Substitutions in a nanobody against phage tail assembly chaperone G

The starting design is a 116-residue nanobody (VHH) that sits against the helices and loops of phage tail assembly chaperone G from Clostridium tagluense, possibly a single domain of that protein. Every structure and binding change described here is a computational prediction, not an observation.

Target sequence: MKITLDFITGKDTEGEDIVIQKTFIAKVKSRSVRDAMTLISEVNFDNLTPSDLDKVVSFVTDVYGNKFTVDELYDGLGADLFMSTLTESVEGIINGVSSRLDTFPKE

Starting design: QVQLQESGGGLVQPGGSLRLSCAASGDISGLVVMGWYRQSPGKQRELVATISSKSSTFHVYSVKGRFTISRENAKNAWYLQMNSLKPEDTGVYYCHALFADGSHSWGQGTQVTVSS

Predicted complex (target, then binder):
Amino acid sequence: MKITLDFITGKDTEGEDIVIQKTFIAKVKSRSVRDAMTLISEVNFDNLTPSDLDKVVSFVTDVYGNKFTVDELYDGLGADLFMSTLTESVEGIINGVSSRLDTFPKE
Amino acid sequence: QVQLQESGGGLVQPGGSLRLSCAASGDISGLVVMGWYRQSPGKQRELVATISSKSSTFHVYSVKGRFTISRENAKNAWYLQMNSLKPEDTGVYYCHALFADGSHSWGQGTQVTVSS
Repeated sequence: MKITLDFITGKDTEGEDIVIQKTFIAKVKSRSVRDAMTLISEVNFDNLTPSDLDKVVSFVTDVYGNKFTVDELYDGLGADLFMSTLTESVEGIINGVSSRLDTFPKE
Repeated sequence: QVQLQESGGGLVQPGGSLRLSCAASGDISGLVVMGWYRQSPGKQRELVATISSKSSTFHVYSVKGRFTISRENAKNAWYLQMNSLKPEDTGVYYCHALFADGSHSWGQGTQVTVSS
């Protein structure tokens, strides 16, 4: 699972922001799945409060091993991609579990 | 042990609506999350929506605004209202119950087919 964030590193000769993109890879572990299930049990993604949004952003940052900060996540995604990226990150973790469970016989 | 039974699937035209139901029998104490998943031919089963024991909801981005998960506590029943259906929504829909002790149950699935 991966995420690409924009980082502003300075200004060019025209005074425009110099933006670089960094891509981060997450190792999805059993803890990440447990934490995702806890998150969706407590947070209403369809009507987020500001404090619940902070919980989602902190969760995603931790899944990526804190290779970027919460502020870098908030600042590195455009507003048009922000919620879809967070939603798809949680979805991807949950679907990984669902796929593994689907391969076992039922009792 | 909890048994889950889906119903409400069928054939519908694009733009149409269906309401899926999931009924639980047995002891649902400790239920944390109920979810709907779907599996299209040749694809892995994928999440559609969840609702928690605290009524918190999550809908995947591709269905947000069109599908609504809900529950009826008095009947131990959960629903997926599917509006504005598209051919890509075609698949077998499963309900899934996750419990606090880590145990879980799947229903047997109900077929949804969206075609003109």

Numbering runs sequentially along each chain, without an antibody scheme. The binder's CDR2 lies along the target's Ile40 to Asp46, where a helix gives way to a loop, and its Phe58 rests between that stretch and a second helix. From the framework, Leu47, Val60 and Tyr61 meet the second helix, and Arg45 forms a salt bridge with target Asp102. Val33 in CDR1 touches target Ile40, while Leu98 and His104 in CDR3 touch target Met37 and Leu101, respectively. All substitutions are made in the binder, and each round starts from, and is compared with, the best design so far.

Round 1. The variant with tyrosine in place of Lys54, isoleucine in place of Phe58 and methionine in place of His104 shows a large loss of predicted affinity. No reliable pose emerges. Lys54 only grazes target Ser41 and His104 rests on target Leu101, whereas Phe58 contacts target Ile40, Phe45, Thr87, Val90 and Glu91. Losing that ring is a plausible cause, but the three changes cannot be separated.

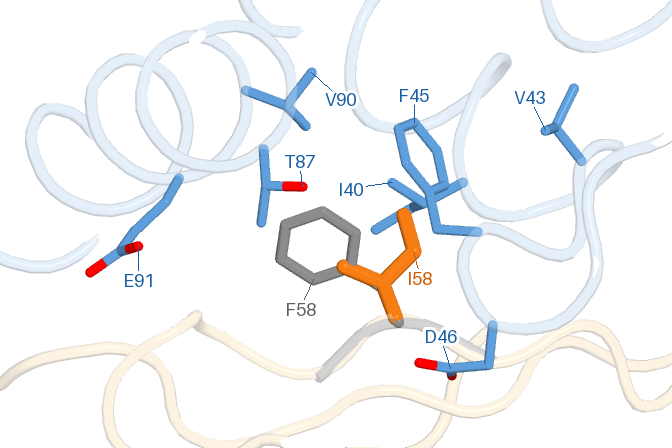
Isoleucine in place of Phe58, overlaid on the earlier pose near target Ile40, Phe45 and Val90, with the old side chain gray, the new one orange and target residues blue. In every panel, a dashed line is a polar contact in that particular model; the text counts only contacts that most of the models share.

Round 2. With alanine in place of both Ser52 and Thr57, and aspartate in place of His59, the nanobody is predicted to be a far weaker binder. Its placement becomes uncertain. Ser52 hydrogen-bonds to the backbone of target Ser41, Thr57 to target Asn44 and Asp46, and His59 to Asp46. The alanines remove two hydroxyls and the aspartate could repel Asp46, so any of them may contribute.

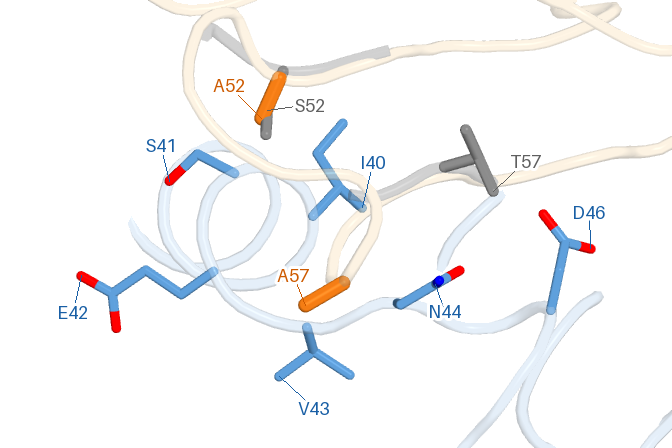
Alanine in place of Ser52 and Thr57, overlaid on the earlier pose beside target Ser41, Asn44 and Asp46.

Round 3. Checked in silico, tyrosine in place of Phe58 looks like a major downgrade. The complex cannot be modelled with confidence. Tyrosine adds only a hydroxyl, which suggests that the largely nonpolar site around target Ile40, Phe45 and Val90 lacks the room or a bonding partner for it.

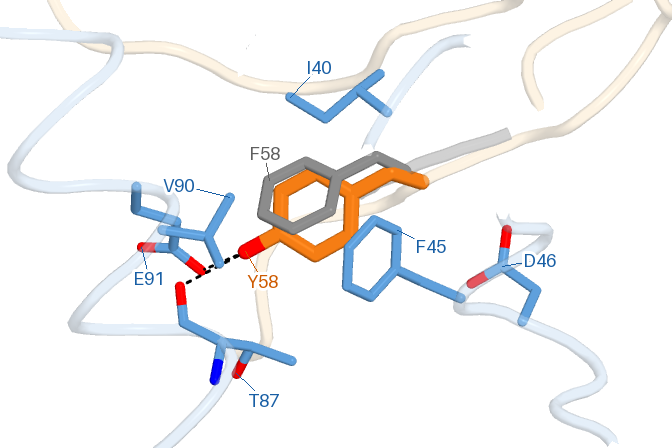
Tyrosine in place of Phe58, among target Ile40, Phe45, Thr87, Val90 and Glu91.

Round 4. Serine in place of Phe58 is expected to make the binder much less potent at binding. Again there is no dependable pose. A small polar side chain would leave the ring's site mostly empty. Together with the tyrosine result, this suggests a need for both bulk and a nonpolar surface.

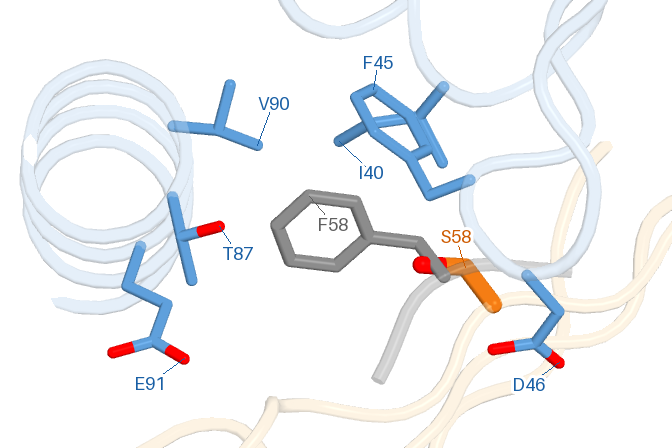
Serine in place of Phe58, with target Ile40, Phe45, Thr87 and Val90.

Round 5. Introducing alanine in place of Thr50, glycine in place of Ser56 and arginine in place of Phe58 is predicted to lower binding sharply. No convincing complex results. The first two changes trim side chains that touch target Ile40 and Asn44, and the third brings a charge to the nonpolar site. The loss fits the earlier results at position 58, though arginine is not tested alone.

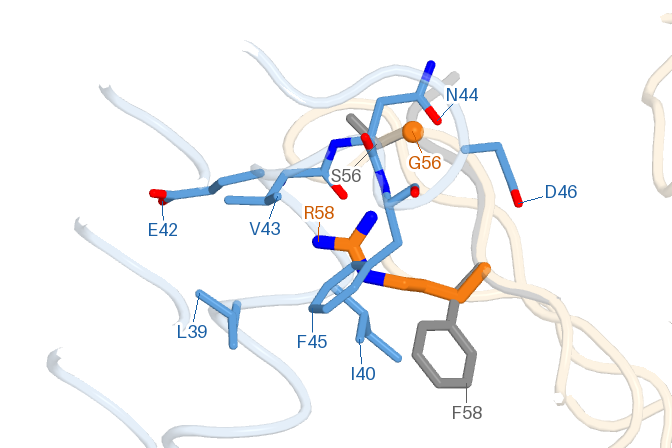
Arginine in place of Phe58 and glycine in place of Ser56, overlaid on the earlier pose near target Ile40, Asn44 and Phe45.

Round 6. Alanine in place of Ser52, on its own, gives a large drop in predicted affinity. The pose is left unresolved. Only the hydroxyl is removed, so its hydrogen bond to the backbone of target Ser41 probably helps locate CDR2. This substitution would be enough to account for round 2, leaving the other two changes there unjudged.

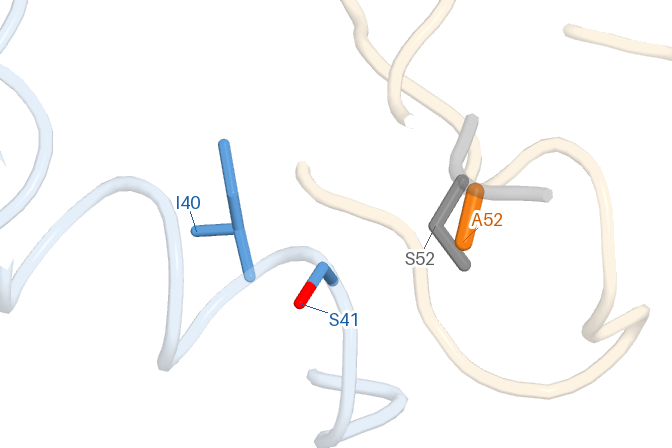
Alanine in place of Ser52, overlaid on the earlier pose next to target Ile40 and Ser41.

Round 7. The variant with asparagine in place of Thr57, alanine in place of Gly102 and glutamine in place of His104 is modelled as a much weaker binder. It has no trustworthy pose. Thr57 bonds to target Asn44, Asp46 and the Phe45 backbone, His104 touches target Leu101, and Gly102 has no steady contact. These contacts do not reveal which change is responsible.

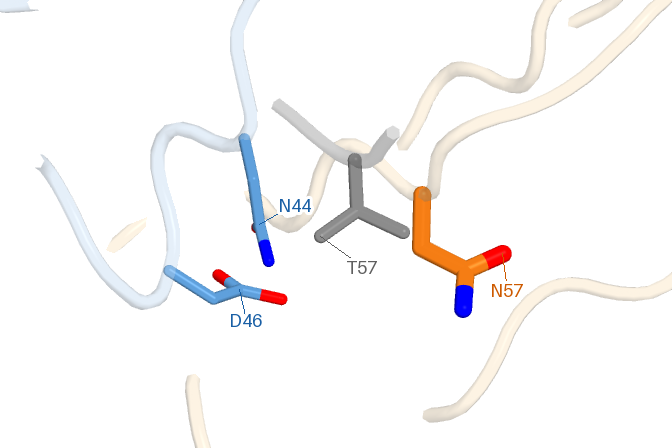
Asparagine in place of Thr57, beside target Asn44 and Asp46.

Round 8. In silico, asparagine in place of Ser56 looks like an upgrade. Serine merely touches target Asn44. Asparagine hydrogen-bonds to the backbone of target Ser41 and Glu42 and lies against Val43 and Asn44. Helix ends expose backbone groups that lack partners, and the amide appears well placed to satisfy them. Binder Gln44 also gains a contact with target Ser99. Asn56 is carried forward.

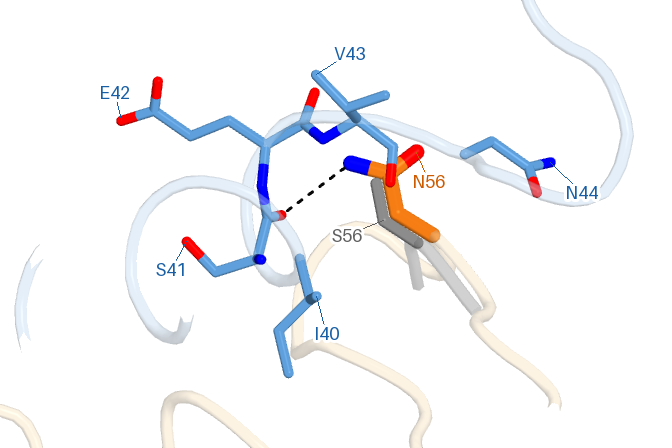
Asparagine in place of Ser56, along target Ser41, Glu42, Val43 and Asn44.

Round 9. Glutamine in place of Asn56 is predicted to leave the binder less potent at binding. It still lies along target Ser41 to Asn44, but trades the backbone hydrogen bonds at Ser41 and Glu42 for one at Asn44. The extra methylene probably carries the amide past its best position. Asn56 stays.

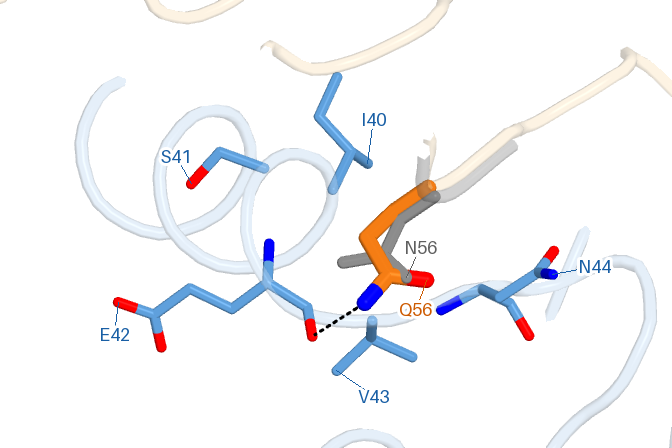
Glutamine in place of Asn56, along target Ser41 to Asn44.

Round 10. Introducing glycine in place of Thr50, with phenylalanine in place of both Asn56 and Leu98, is expected to lower binding greatly. The model finds no secure placement. Glycine has no side chain to offer target Ile40, phenylalanine cannot reproduce the Asn56 hydrogen bonds, and position 98 becomes bulkier beside target Met37. Their separate shares are unknown.

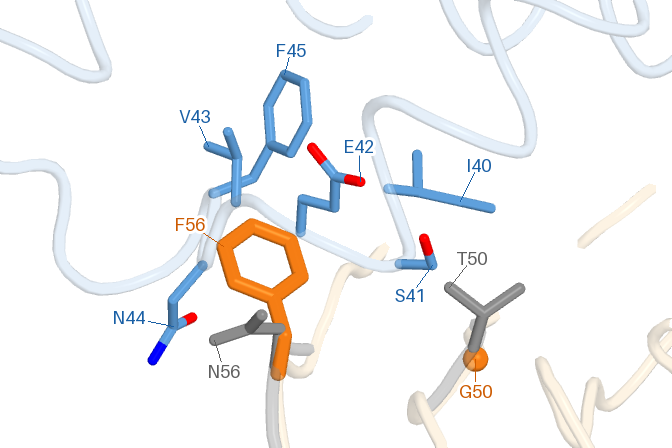
Phenylalanine in place of Asn56 and glycine in place of Thr50, overlaid on the earlier pose near target Ile40, Ser41 and Glu42.

Round 11. The variant with isoleucine in place of Val33 gains predicted affinity. In the best design so far, valine touches target Ser41, while isoleucine reaches Met37 and Ile40 as well. One extra carbon seems to cover more of the nonpolar face of this helix while keeping valine's branched shape. Ile33 is retained alongside Asn56.

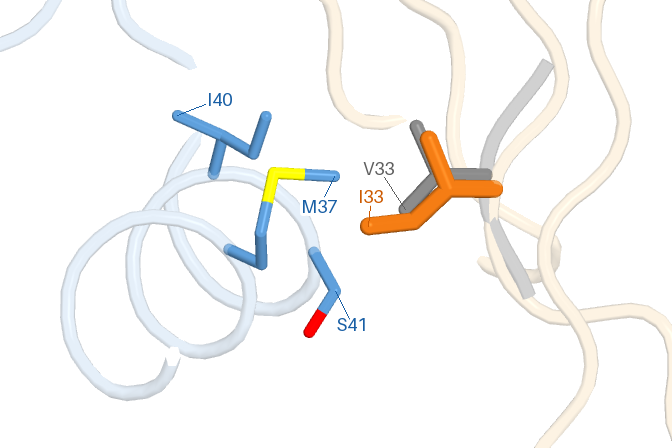
Isoleucine in place of Val33, against target Met37, Ile40 and Ser41.

Round 12. With aspartate in place of Thr50, the nanobody is computed to be a far weaker binder. Threonine rests on target Ile40, whereas aspartate sits close to target Glu91, and repulsion between the two acids is the likely trouble. The pose shifts, and binder Leu47 loses its hold on target Ile94 and Asn95, as does Ile33 on Ser41. New contacts with target Glu91 and Asp46 do not compensate.

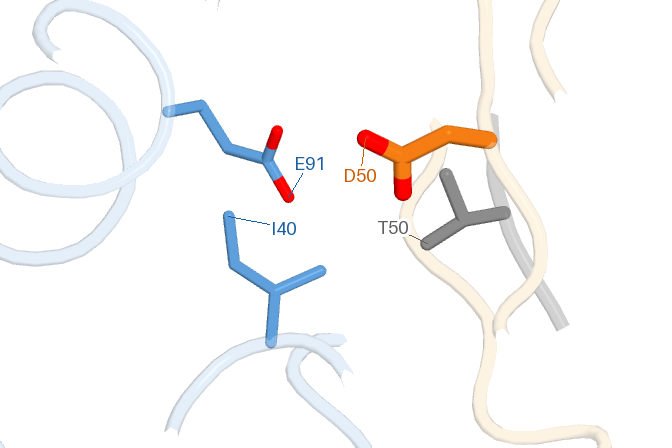
Aspartate in place of Thr50, with target Ile40 and Glu91.

Round 13. Modelled on its own, histidine in place of Ser52 looks like a severe downgrade. No pose can be relied on. Histidine can form hydrogen bonds, but its ring is probably too large to do so where serine meets target Ser41. With alanine also disfavored, this position seems to need a side chain that is both small and able to hydrogen-bond.

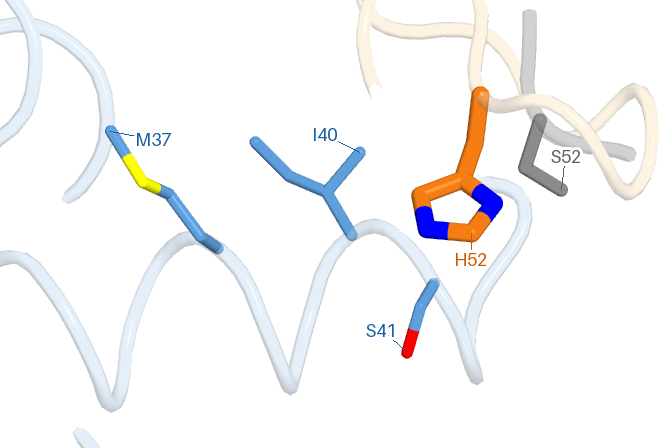
Histidine in place of Ser52, near target Met37, Ile40 and Ser41.

Round 14. Phenylalanine in place of Leu98 is predicted to render the binder less potent at binding. Both side chains lie against target Met37, so the contacts do not explain the difference. The larger ring finds no additional partner, and Leu98 stays.

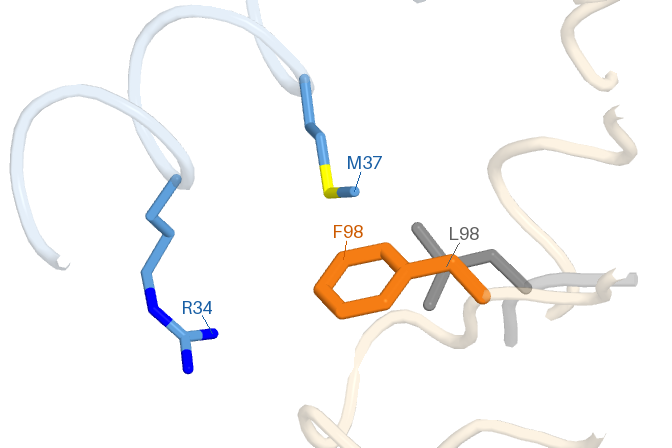
Phenylalanine in place of Leu98, near target Arg34 and Met37.

Round 15. Introducing arginine in place of Thr57 is expected to leave binding about the same. Threonine's side-chain hydrogen bonds to target Asn44 and Asp46 go, but the backbone at position 57 bonds to Asn44 and still pairs with the Phe45 backbone. Arginine leans on Asp46 without a salt bridge, and binder Tyr61 gains a backbone hydrogen bond to target Glu91. The main chain may do much of the work at position 57. Thr57 is kept.

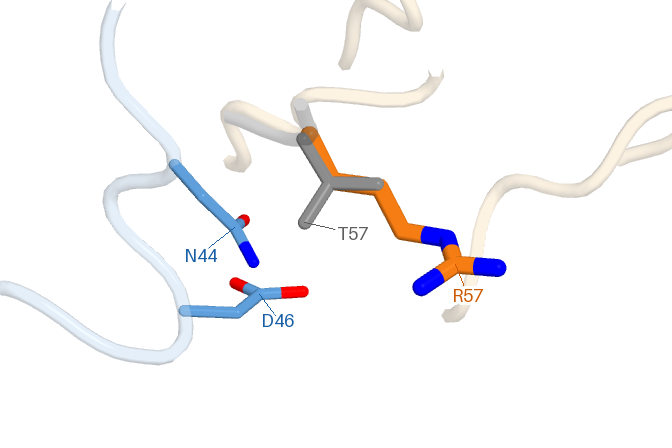
Arginine in place of Thr57, beside target Asn44 and Asp46.

Round 16. Glutamine in place of Asn56, now with Ile33 present, gives a loss of predicted affinity. As in round 9, one backbone hydrogen bond at target Asn44 replaces those at Ser41 and Glu42. A new bond from binder Lys64 to the backbone of target Phe45 does not make up for it, which strengthens the case for the shorter amide.

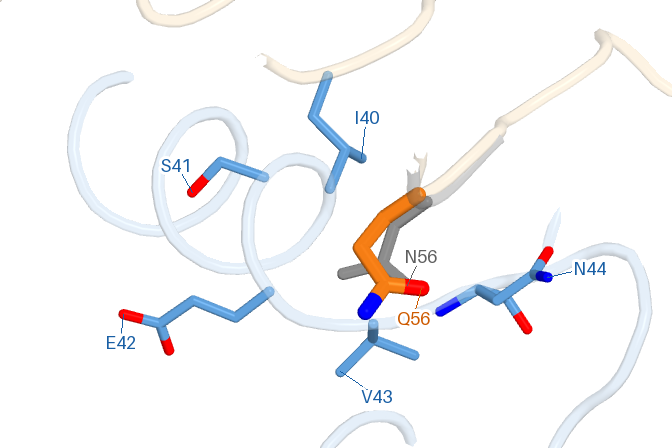
Glutamine in place of Asn56, with target Ser41, Glu42, Val43 and Asn44.

Round 17. The variant with lysine in place of Val32, glutamate in place of Ala100 and glutamine in place of His104 is predicted to be a stronger binder. Lys32 reaches target Ser41, where valine has no steady contact. His104, by now resting on target Pro105, gives way to a glutamine against target Thr103 and Phe104. Position 100 makes no lasting contact either way, and binder Tyr61 gains the backbone hydrogen bond to target Glu91. A broader rim of contact may explain the gain, but no single substitution can be credited. All three are carried forward.

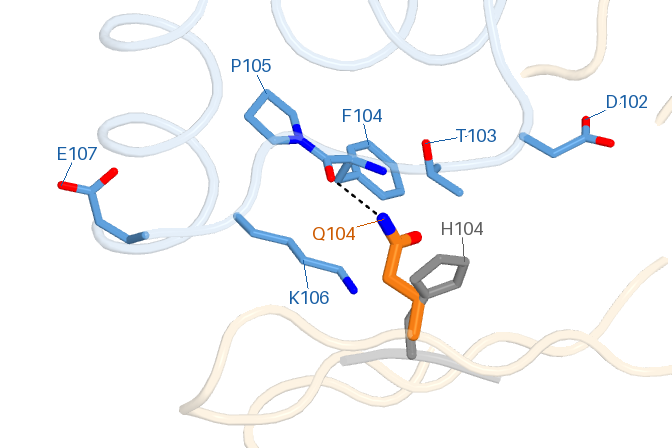
Glutamine in place of His104, beside target Thr103, Phe104 and Pro105.

Round 18. In silico, aspartate in place of Thr50, phenylalanine in place of Ser52 and serine in place of Phe58 together look like a major downgrade. The binder has no well-defined placement. All three original residues meet target Ile40 or Ser41. Asp50 and Ser58 each bring a large predicted loss alone, and Phe52, like histidine, puts a ring where a small hydroxyl sits.

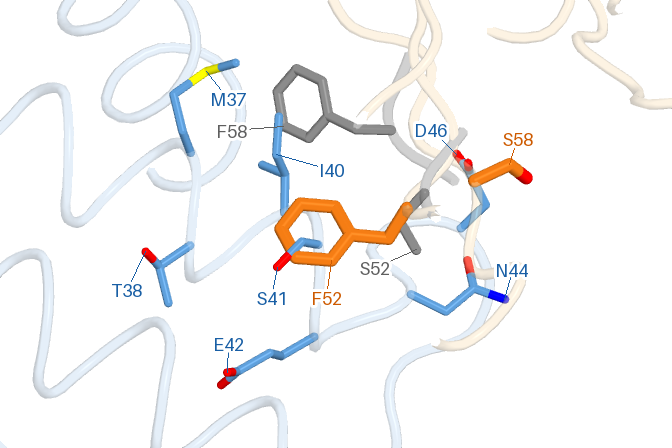
Serine in place of Phe58 and phenylalanine in place of Ser52, overlaid on the earlier pose near target Met37, Ile40 and Ser41.

Round 19. Serine in place of Asn56, tyrosine in place of His59 and glutamine in place of Ser103 are together expected to make the binder less potent at binding. Serine gives up the backbone hydrogen bonds to target Ser41 and Glu42 and touches only Asn44. Tyrosine stays against target Asp46 but loses histidine's hydrogen bond, and position 103 loses a glancing contact with target Lys106. Undoing round 8 probably contributes, though the other changes may too.

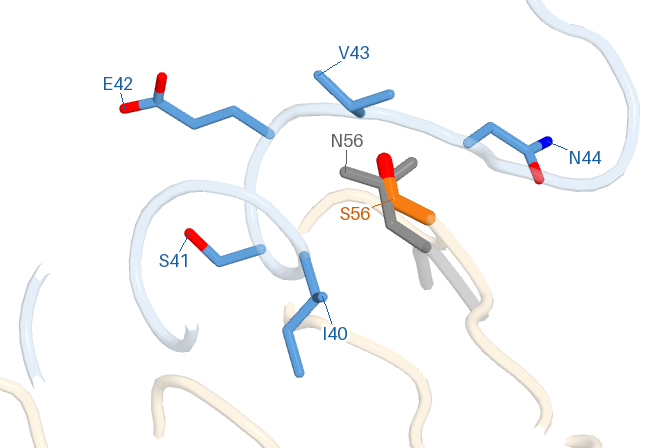
Serine in place of Asn56, along target Ser41 to Asn44.

The best design overall comes from round 17 and differs from the start by Lys32, Ile33, Asn56, Glu100 and Gln104. It is predicted to bind far better than the starting design, with a confidently modelled interface.

Final design: QVQLQESGGGLVQPGGSLRLSCAASGDISGLKIMGWYRQSPGKQRELVATISSKSNTFHVYSVKGRFTISRENAKNAWYLQMNSLKPEDTGVYYCHALFEDGSQSWGQGTQVTVSS

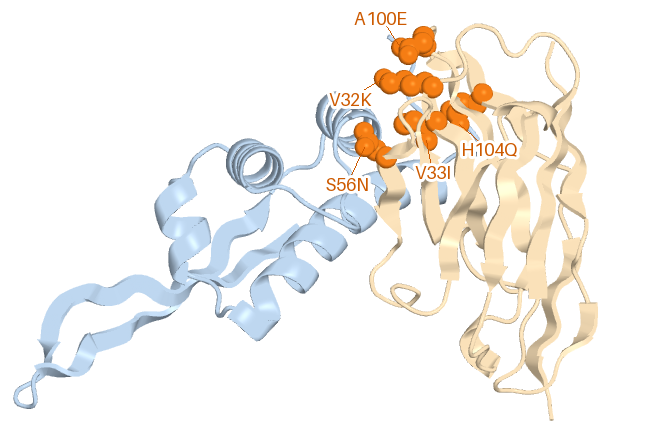
The whole final complex, with the target pale blue, the binder pale orange and side chains that differ from the start as orange spheres.

The predictions favor an interface carried by CDR2. Binder position 58 suits phenylalanine, set among target Ile40, Phe45, Thr87, Val90 and Glu91. Position 52 suits serine and position 56 asparagine, both bonding to the target backbone where the helix ends around Ser41. Position 57 pairs with the backbone of target Phe45 and accepts threonine or arginine. Against target Met37 and Ile40, the predictions favor aliphatic side chains: isoleucine at binder position 33, and leucine at 98 for Met37. Lys32, Glu100 and Gln104 are supported only as a set. His59 and the framework contacts persist, but none is tested alone.

The predictions argue against tyrosine or serine at binder position 58, removing the hydroxyl or adding a ring at 52, lengthening the amide at 56, and phenylalanine at 98. They also disfavor an acid at 50, which lies close to target Glu91 and is better left as threonine.